A leucine exposed in a loop is the most distinctive residue of this site: a greasy side chain flanked by small and polar neighbors, where a binder can gain apolar contact on an otherwise mixed surface. It belongs to uL13, an archaeal protein of the large ribosomal subunit, and the binder is an 81-residue minibinder. Nothing here was tested at the bench: the structures, and every effect on binding, are a model's predictions.

The target chain, possibly one domain of the full protein, reads: MVLINADGLIVGRLASLVARKLLEGDEIIIINAEKAILSGSRLNNITEYRQTYVRGTTEKGPYFPKRPDQILRRTVRGMLPYKTQRGKDAMARLQVYIGTPSEFAGQPAVTLEQASYNRLSSFKYMPLGEVSKLLGAKF

The starting binder reads: PSKLERLANQLRELAKRLSPKTQEAISILLGFYDQHLALKAETGDSQEVREFRATLRVILGIAVPRWSRLLANGDDHDDDQ

Modelled complex:
Amino acid sequence: MVLINADGLIVGRLASLVARKLLEGDEIIIINAEKAILSGSRLNNITEYRQTYVRGTTEKGPYFPKRPDQILRRTVRGMLPYKTQRGKDAMARLQVYIGTPSEFAGQPAVTLEQASYNRLSSFKYMPLGEVSKLLGAKF
Amino acid sequence: PSKLERLANQLRELAKRLSPKTQEAISILLGFYDQHLALKAETGDSQEVREFRATLRVILGIAVPRWSRLLANGDDHDDDQ
């Protein structure tokens, strides 16, 4: 079992590394999924996004899974042969959470430095939780 | 056109028929699509581009059906006022 803290990790890179670990047989738990970073560059600075998301992110229609844990889970799935039994078994070894469940609060999380930002990068990033709120998610 | 490009084009068409609030959300997501295009122009089809494309495909793949349904049902309001 590998416990990964998604805070400050680039979504696409994190999902790629996790998909690889799942195919190797690892059980993976990801916490703080809402704090993963949507960005096109692994060198981007982390900049807080504020006002836009407070003013009107609520929408009707929970039909589509738009929560940050589900977005991250689906991103990982897109990097697996999920139509095969091997891919389905790999996805079954993945658990993704918003925040930190109490059962993991005292446990050391593995650091995925390959997915972390370089703090000297240029801008244009958004936490996955904010992306989810744009899509109408409540969490 | 690629799957991601088709999704972005669908969002542009939806924006023309949705509320100003929803248009602003679409504009933010299309900004990330533009960032993807800029990164691809800079690096070609690098691993970073492929990973970013995969992520955006998920996000836009949620956004298009959501806002298409909102438009079809007439539920797109500026009711946060």
């Amino acid at each position: 079992m590998v416990l990964i803290n998604a805070d400050g990790l680039i979504v696409g890179r994190l999902a790629s590394l996790v998909a690889r670990k799942l195919l190797e047989g690892d059980e993976i738990i990801i916490i703080n999924a809402e704090k993963a970073i949507l960005s096109g560059s692994r060198l981007n600075n982390i900049t807080e996004y504020r006002q836009t998301y407070v003013r009107g992110t609520t929408e009707k229609g929970p039909y589509f899974p738009k929560r940050p844990d589900q977005i991250l889970r689906r991103t990982v799935r897109g990097m697996l042969p999920y139509k095969t039994q091997r891919g389905k078994d790999a996805m079954a070894r993945l658990q993704v959470y918003i925040g930190t469940p109490s059962e993991f609060a005292g446990q050391p999380a593995v650091t995925l430095e390959q997915a972390s930002y370089n703090r000297l990068s240029s801008f244009k990033y958004m936490p996955l939780g904010e992306v989810s709120k744009l899509l109408g998610a409540k969490f | 056109p690629s799957k991601l490009e088709r999704l972005a084009n669908q969002l542009r068409e939806l924006a023309k028929r949705l509320s100003p609030k929803t248009q602003e959300a679409i504009s933010i997501l299309l900004g990330f699509y533009d960032q993807h295009l800029a990164l691809k122009a800079e690096t070609g089809d690098s691993q970073e581009v492929r990973e970013f494309r995969a992520t955006l495909r998920v996000i836009l793949g949620i956004a298009v059906p959501r806002w298409s349904r909102l438009l079809a049902n007439g539920d797109d309001h500026d009711d946060d006022q």

The leucine is target L38, and in the starting design five binder residues meet it: F32 from helix 2, and F52, T55, L56 and I59 from helix 3. Around this center, binder I28 rests against target M126 and L134, binder E51 forms a salt bridge with target R13, and the end of helix 3 runs along target F64, K66 and L135. This design is the first baseline.

The first mutant carries K3E and I62T. K3, in helix 1, has no lasting contact with the target, while I62, in helix 3, lies against target K66, I71 and L135. The double mutant is predicted to be an improved binder, and it becomes the baseline. The binder settles into a somewhat different pose, in which E3 hydrogen-bonds to target T58 and T62 touches F64, P65, K66 and L135, its side chain also hydrogen-bonding to the backbone of P65. A polar side chain probably suits this mixed edge of the site, but the two substitutions arrive together and their shares cannot be separated.

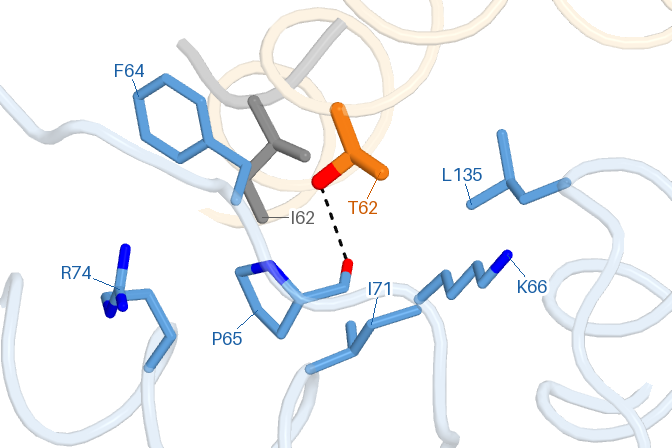
Close-up of I62T, with the old side chain in gray, the new one in orange, and target residues F64, P65, K66, I71, R74 and L135 in blue. Dashes in these pictures mark polar contacts in a single prediction; the text goes by what most predictions agree on, which may be fewer bonds.

The next mutant combines A54Y and G61W, both in helix 3. A54 lies near target M79 and G61 near target F64, each making only slight contact. The model expects this mutant to bind the target far less avidly than the baseline, which stays unchanged. Neither new side chain can be placed with confidence, so there are no contacts to interpret. A plausible reading is that large aromatic rings do not fit where the helix had almost no side chain.

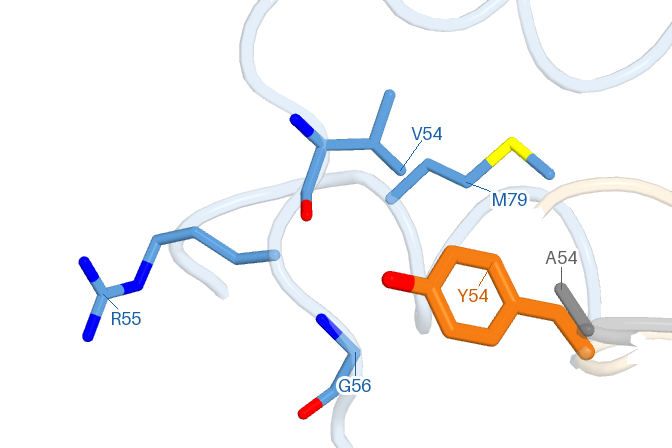
Close-up of A54Y, with target residues V54, R55, G56 and M79.

F32L and I59V come next. F32 touches target L38, Y125 and M126, and I59 touches L38 and V131. Modeling suggests that the binder loses a great deal of affinity, and the baseline is kept. L32 is left with only faint contact to L38, M126 and V131, and V59 keeps V131 but not L38. Binder F52 and L56 also come away from L38. Both substitutions shorten or slim an apolar side chain, which probably leaves the leucine poorly covered.

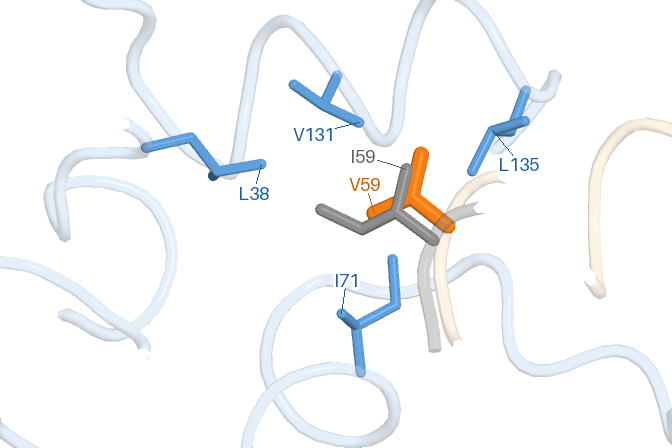
Close-up of I59V, with target residues L38, I71, V131 and L135.

Another mutant pairs L39W in helix 2 with Q47T in helix 3. L39 rests on target R42, and Q47 on target Y49. The prediction is a severely impaired binder, so the baseline stands. The pose shifts: W39 only grazes target S39 and L120, T47 reaches nothing lasting, and E3 and R57 both lose T58. Binder E48 gains a salt bridge with target R13, which evidently does not compensate. The larger ring at 39 and the shorter side chain at 47 may both contribute.

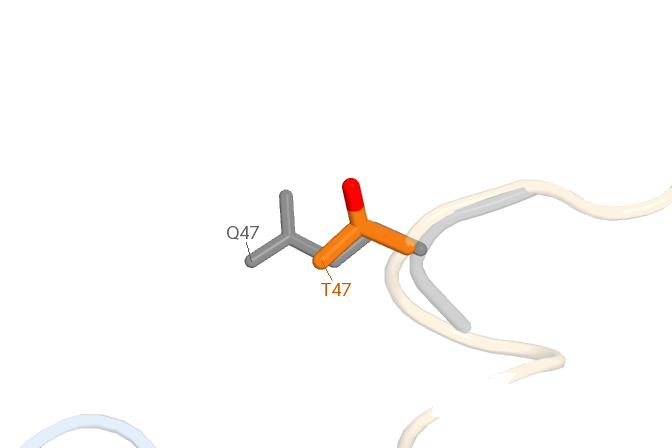
Close-up of Q47T, with the old binder laid onto the new pose and no target residue near enough to be drawn.

I28W and F32Y are then made together in helix 2. I28 packs against target M126 and L134, and F32 against L38, Y125 and M126. This mutant should, by the model's estimate, bind far less avidly than the baseline, which is retained. Neither new side chain has a trustworthy position. One substitution adds much bulk and the other only a hydroxyl, so the tryptophan is the easier suspect, though this mutant alone cannot settle it.

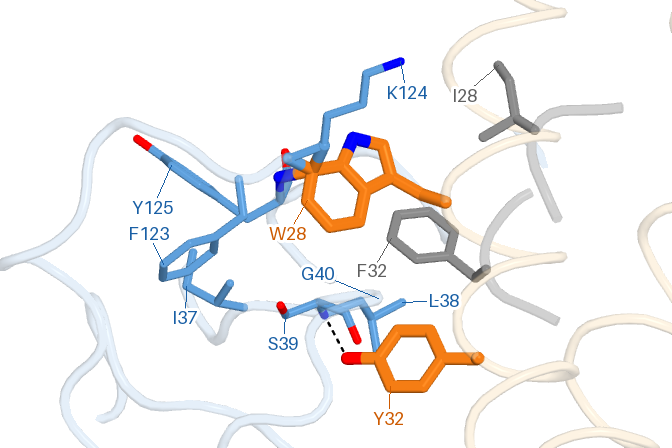
Close-up of F32Y and I28W, with target residues I37, L38, S39, G40, F123, K124 and Y125.

F52E is a single substitution. F52, in helix 3, lies across target L38, S39 and G40. Modeling suggests a large loss of affinity, and the baseline does not change. E52 hydrogen-bonds to S39, but the pose moves: F32 slides onto S39 and G40 and leaves Y125, while L39 loses R42. A charged side chain is probably a poor substitute for an aromatic ring beside a leucine.

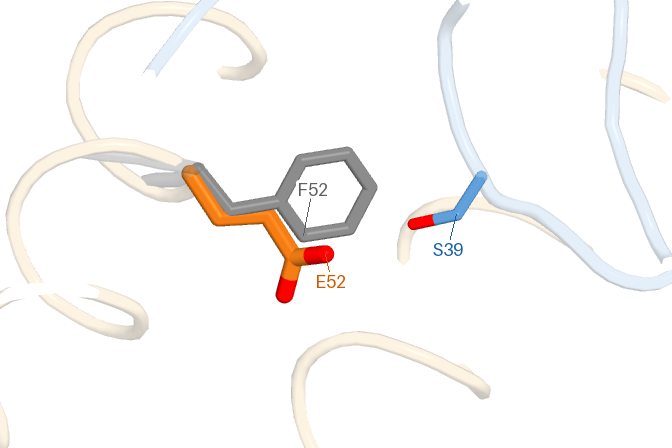
Close-up of F52E, with the old binder laid onto the new pose and target residue S39.

V58E is also made alone. V58, in helix 3, sits against target I71 and R74. The mutant is predicted to be a badly impaired binder, and the baseline holds. The model finds no reliable place for E58. An acid might have been expected to pair with R74, but burying a charge next to I71 probably costs more than such a pairing returns.

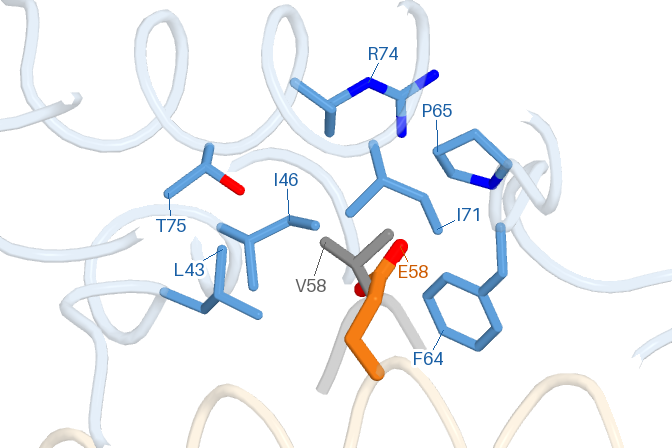
Close-up of V58E, with target residues L43, I46, F64, P65, I71, R74 and T75.

E51T and R57Q follow, both in helix 3. E51 is the acid that bridges to target R13; it also hydrogen-bonds to S16 and Y49 and touches G12, S16 and M79. R57 contacts target T58 and hydrogen-bonds to it and to the backbone of R55. This double mutant should bind about as avidly as the baseline, according to the model, and it is not carried forward. T51 keeps only G12 and M79, and Q57 keeps nothing steady. Binder E48, however, now forms a salt bridge with R13, so a neighboring acid may be making up for the lost charge.

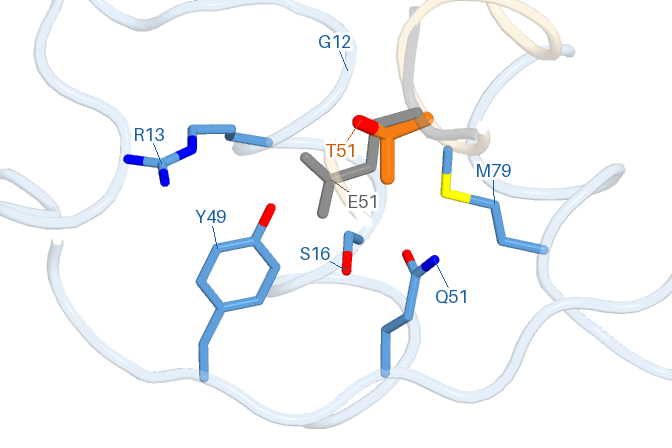
Close-up of E51T, with target residues G12, R13, S16, Y49, Q51 and M79.

P65H and R66Y alter the end of helix 3. P65 packs on target F64. R66 touches L135 and hydrogen-bonds to its backbone, but lies close to K66, which has the same charge. Modeling suggests that the binder gains affinity, and this mutant becomes the baseline. H65 stays on F64, while Y66 packs on F64 and K66 and hydrogen-bonds to the backbone of F64. Replacing a positive charge near a lysine with an aromatic ring is a likely benefit, though the histidine's share remains unknown.

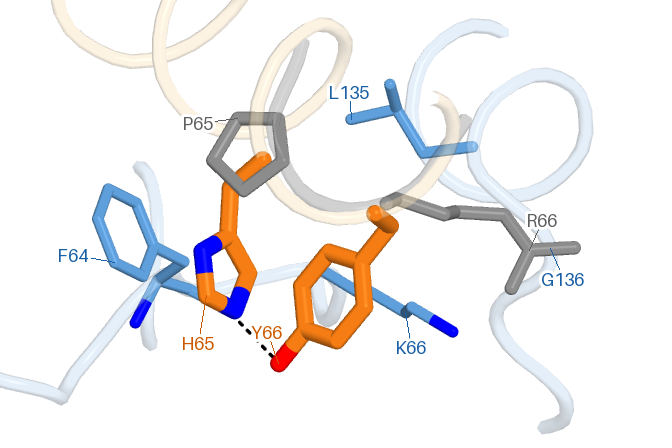
Close-up of R66Y and P65H, with target residues F64, K66, L135 and G136.

Q35E and T62I are tried next. The side chain of Q35, in helix 2, hydrogen-bonds to the backbone of target G40. T62 touches F64 and L135 and hydrogen-bonds to the backbone of P65. The prediction is a much weaker binder, and the baseline remains. The pose shifts, E35 moves onto target K124, and I62 packs on P65 and K66 without the hydrogen bond. Both positions give up a polar contact, and the loss cannot be assigned to either one.

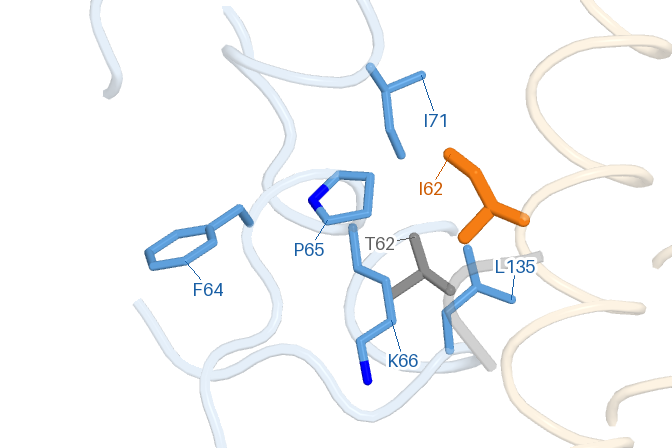
Close-up of T62I, with target residues F64, P65, K66, I71 and L135.

L7Q changes one residue of helix 1, and L7 has no steady contact with the target. The mutant is expected to bind more avidly than the baseline and takes its place. Q7 does not touch the target either. Elsewhere E51 picks up M79 and R57 loses T58, small changes that do not explain the gain.

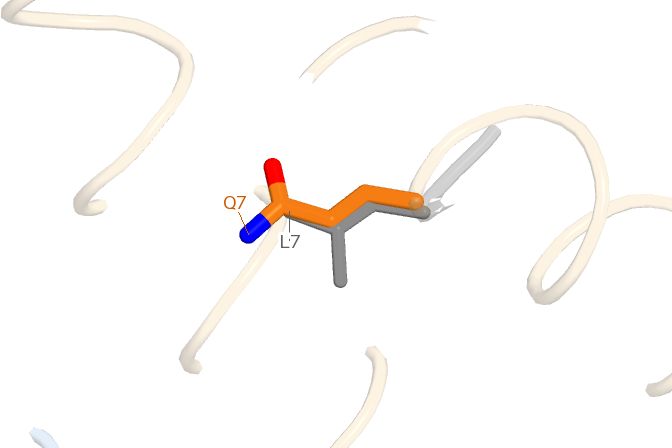
Close-up of L7Q, with no target residue near enough to be drawn.

I28Y and T55Y put two tyrosines into the interface. I28 packs on target M126 and L134, and T55, in helix 3, on V11 and L38. Modeling suggests that affinity falls sharply, and the baseline stays in place. Neither tyrosine can be positioned with confidence. Excess bulk at one or both sites is the likely difficulty.

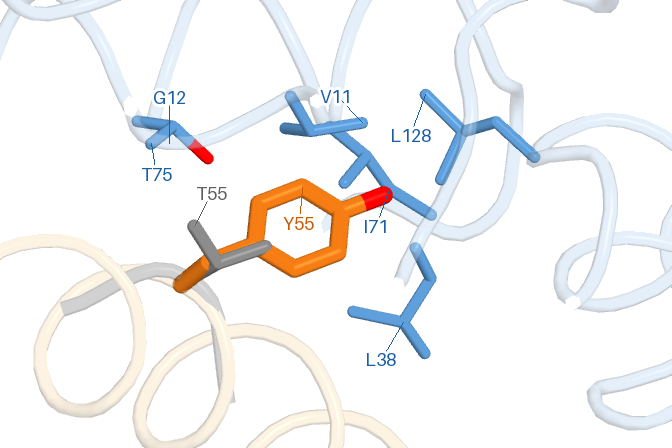
Close-up of T55Y, with the variant laid onto the earlier design's pose and target residues V11, G12, L38, I71, T75 and L128.

The following mutant has F32K and Y66S. F32 now touches target L38, K124, Y125 and M126, and Y66 holds F64 and K66. The pair is predicted to yield a greatly impaired binder, so the baseline is unchanged. K32 still reaches L38 and M126 and hydrogen-bonds to the backbone of L38, but S66 only brushes K66 and L135. Q35 also loses its hydrogen bonds to the backbones of G40 and K124. Two aromatic rings are gone at once, which probably strips away much of the apolar contact.

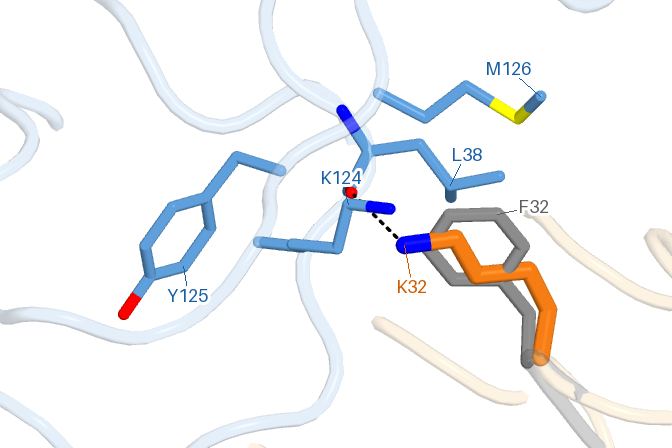
Close-up of F32K, with target residues L38, K124, Y125 and M126.

F52E is now made again, on the current baseline, where F52 still covers target L38, S39 and G40. The mutant should bind less avidly than the baseline, the model indicates, by a clear margin, and it is set aside. E52 makes only weak contact with S39 and G40. L39 loses G40 and F123, and although Q35 gains K124, it gives up its hydrogen bond to G40. As before, the likely cost is trading an aromatic ring for a charge beside L38.

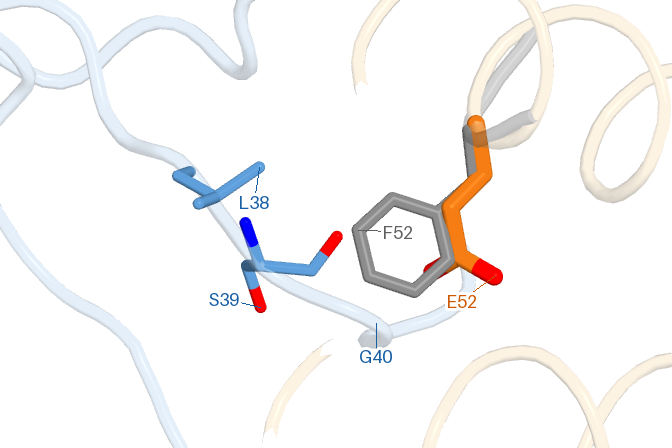
Close-up of F52E, with target residues L38, S39 and G40.

I28V and L56A trim two apolar side chains. I28 meets target M126 and L134, and L56, in helix 3, meets L38. Modeling suggests a heavy loss of affinity, and the baseline is kept. The model cannot place either residue reliably. Smaller side chains probably leave part of the apolar surface unfilled, though which one matters more is unclear.

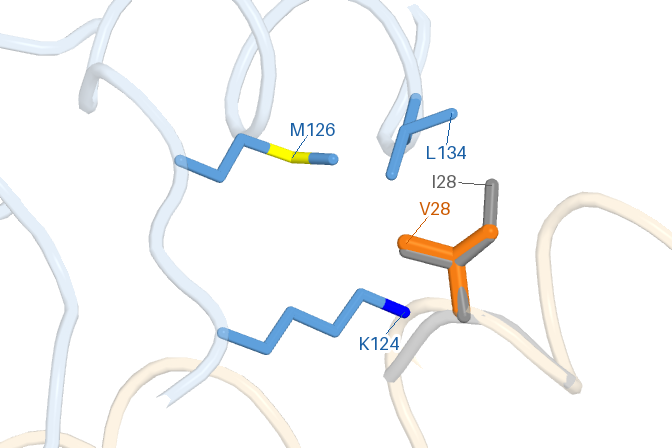
Close-up of I28V, with the variant laid onto the earlier design's pose and target residues K124, M126 and L134.

E48Y and R50H lie at the start of helix 3. E48 comes only loosely near target R42, and R50 near T52 and V54. The mutant is predicted to be an equivalent binder, and the baseline stays. Y48 packs on R13, R42 and L43 and hydrogen-bonds to the backbone of L43, while H50 packs on Y53. L39 loses F123, which may offset part of what is gained.

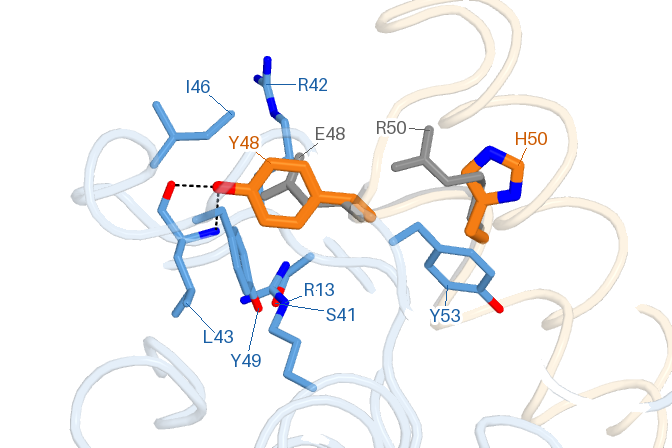
Close-up of E48Y and R50H, with target residues R13, S41, R42, L43, I46, Y49 and Y53.

Q35F and H65W bring in two larger aromatic side chains. Q35 touches target F123 and hydrogen-bonds to the backbones of G40 and K124; H65 packs on F64. This mutant is expected to bind far less avidly than the baseline, which is retained. Neither ring has a dependable position. Phenylalanine cannot make the glutamine's side-chain hydrogen bonds, a probable part of the loss, but the tryptophan may matter too.

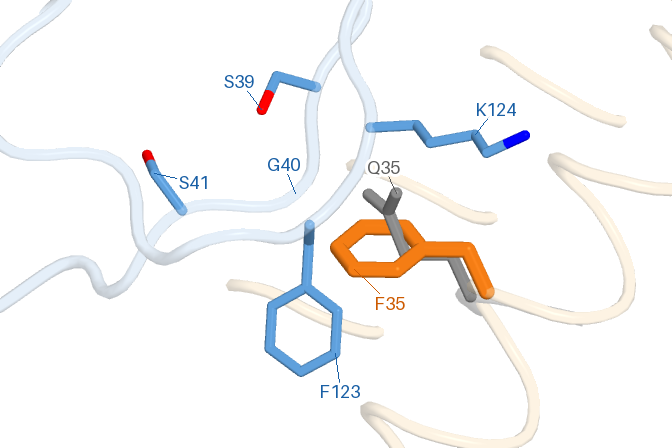
Close-up of Q35F, with target residues S39, G40, S41, F123 and K124.

F32Y returns, this time with T55S. F32 packs on target L38, K124, Y125 and M126, and T55 on V11 and L38. Modeling suggests that the binder retains its affinity, and the baseline is not replaced. Y32 keeps all four contacts and adds hydrogen bonds to the backbones of Y125 and M126, while S55 keeps V11 but leaves L38. Tyrosine thus appears tolerable at 32, which makes I28W the likelier culprit in the earlier pairing.

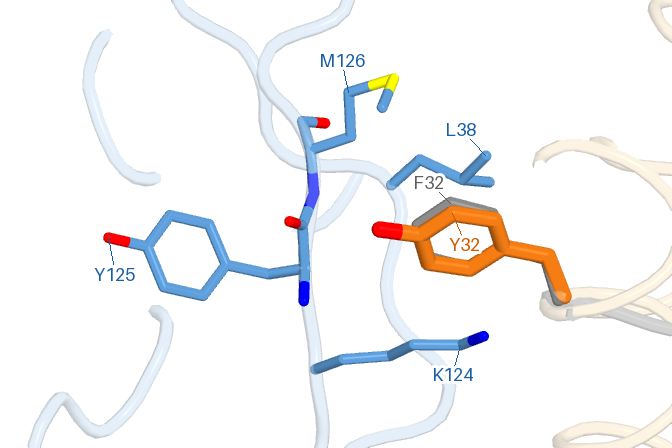
Close-up of F32Y, with target residues L38, K124, Y125 and M126.

E42D shortens an acid in helix 2 that lies loosely near target F123. The mutant should bind about as avidly as the baseline, by prediction, and is not adopted. D42 forms a salt bridge with target R42, yet the modeled affinity does not rise. An exposed ion pair often adds little, which may be the case here.

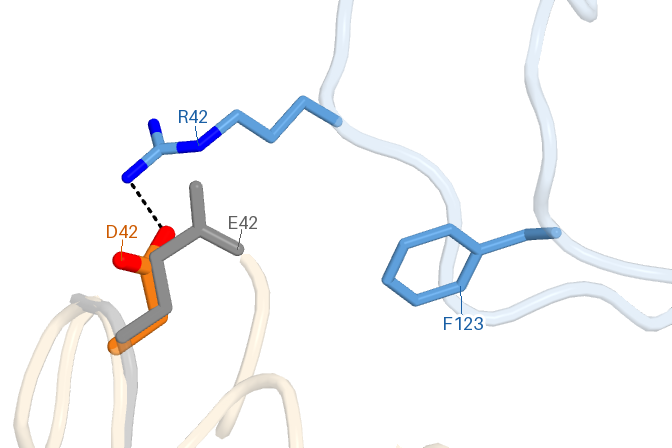
Close-up of E42D, with target residues R42 and F123.

The best design is therefore the baseline reached with L7Q. It differs from the start by K3E, L7Q, I62T, P65H and R66Y, and is predicted to bind far better than the starting design: PSELERQANQLRELAKRLSPKTQEAISILLGFYDQHLALKAETGDSQEVREFRATLRVILGTAVHYWSRLLANGDDHDDDQ

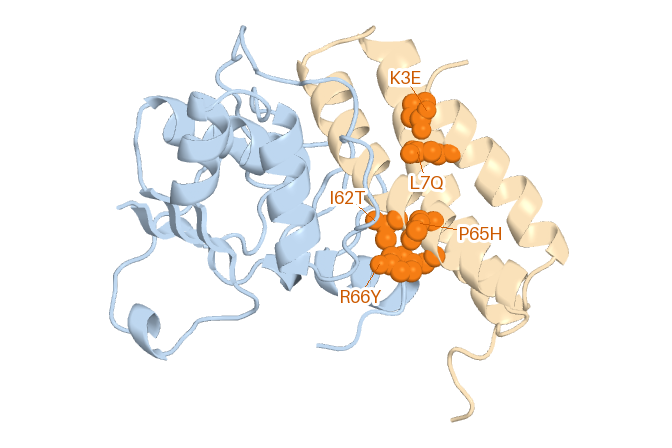
The whole final complex, with the target in pale blue, the binder in pale orange, and the side chains that differ from the start as orange spheres.

What the predictions favor is, first, a well-filled apolar center around target L38. Binder position 52 wants its phenylalanine: glutamate, tried alone on two baselines, is predicted to be harmful both times. Position 32 wants an aromatic ring, with tyrosine apparently as acceptable as phenylalanine, while leucine and lysine appear only in losing pairs. Position 28 seems to want isoleucine against M126 and L134, since valine, tyrosine and tryptophan all accompany large losses, though always with a partner. L56 and I59 are probably best left at full size, with the same caution. V58 should stay apolar, because glutamate alone is predicted to be very damaging there.

The rim asks for something else. Near F64, P65 and K66, the predictions favor threonine at 62 and the combination of histidine at 65 and tyrosine at 66, and they give no support to a positive charge beside K66. Q35 is worth keeping for its hydrogen bonds to the target backbone, although both of its replacements were tested in company. Acids near R13 and R42 look useful but exchangeable, since changes at 42, 48 and 51 leave the predicted affinity about level. Large aromatic side chains are best avoided at 54 and 61, where the one mutant tested fared very badly. Finally, the gain from L7Q, away from the interface, is a reminder that contacts do not account for every predicted improvement.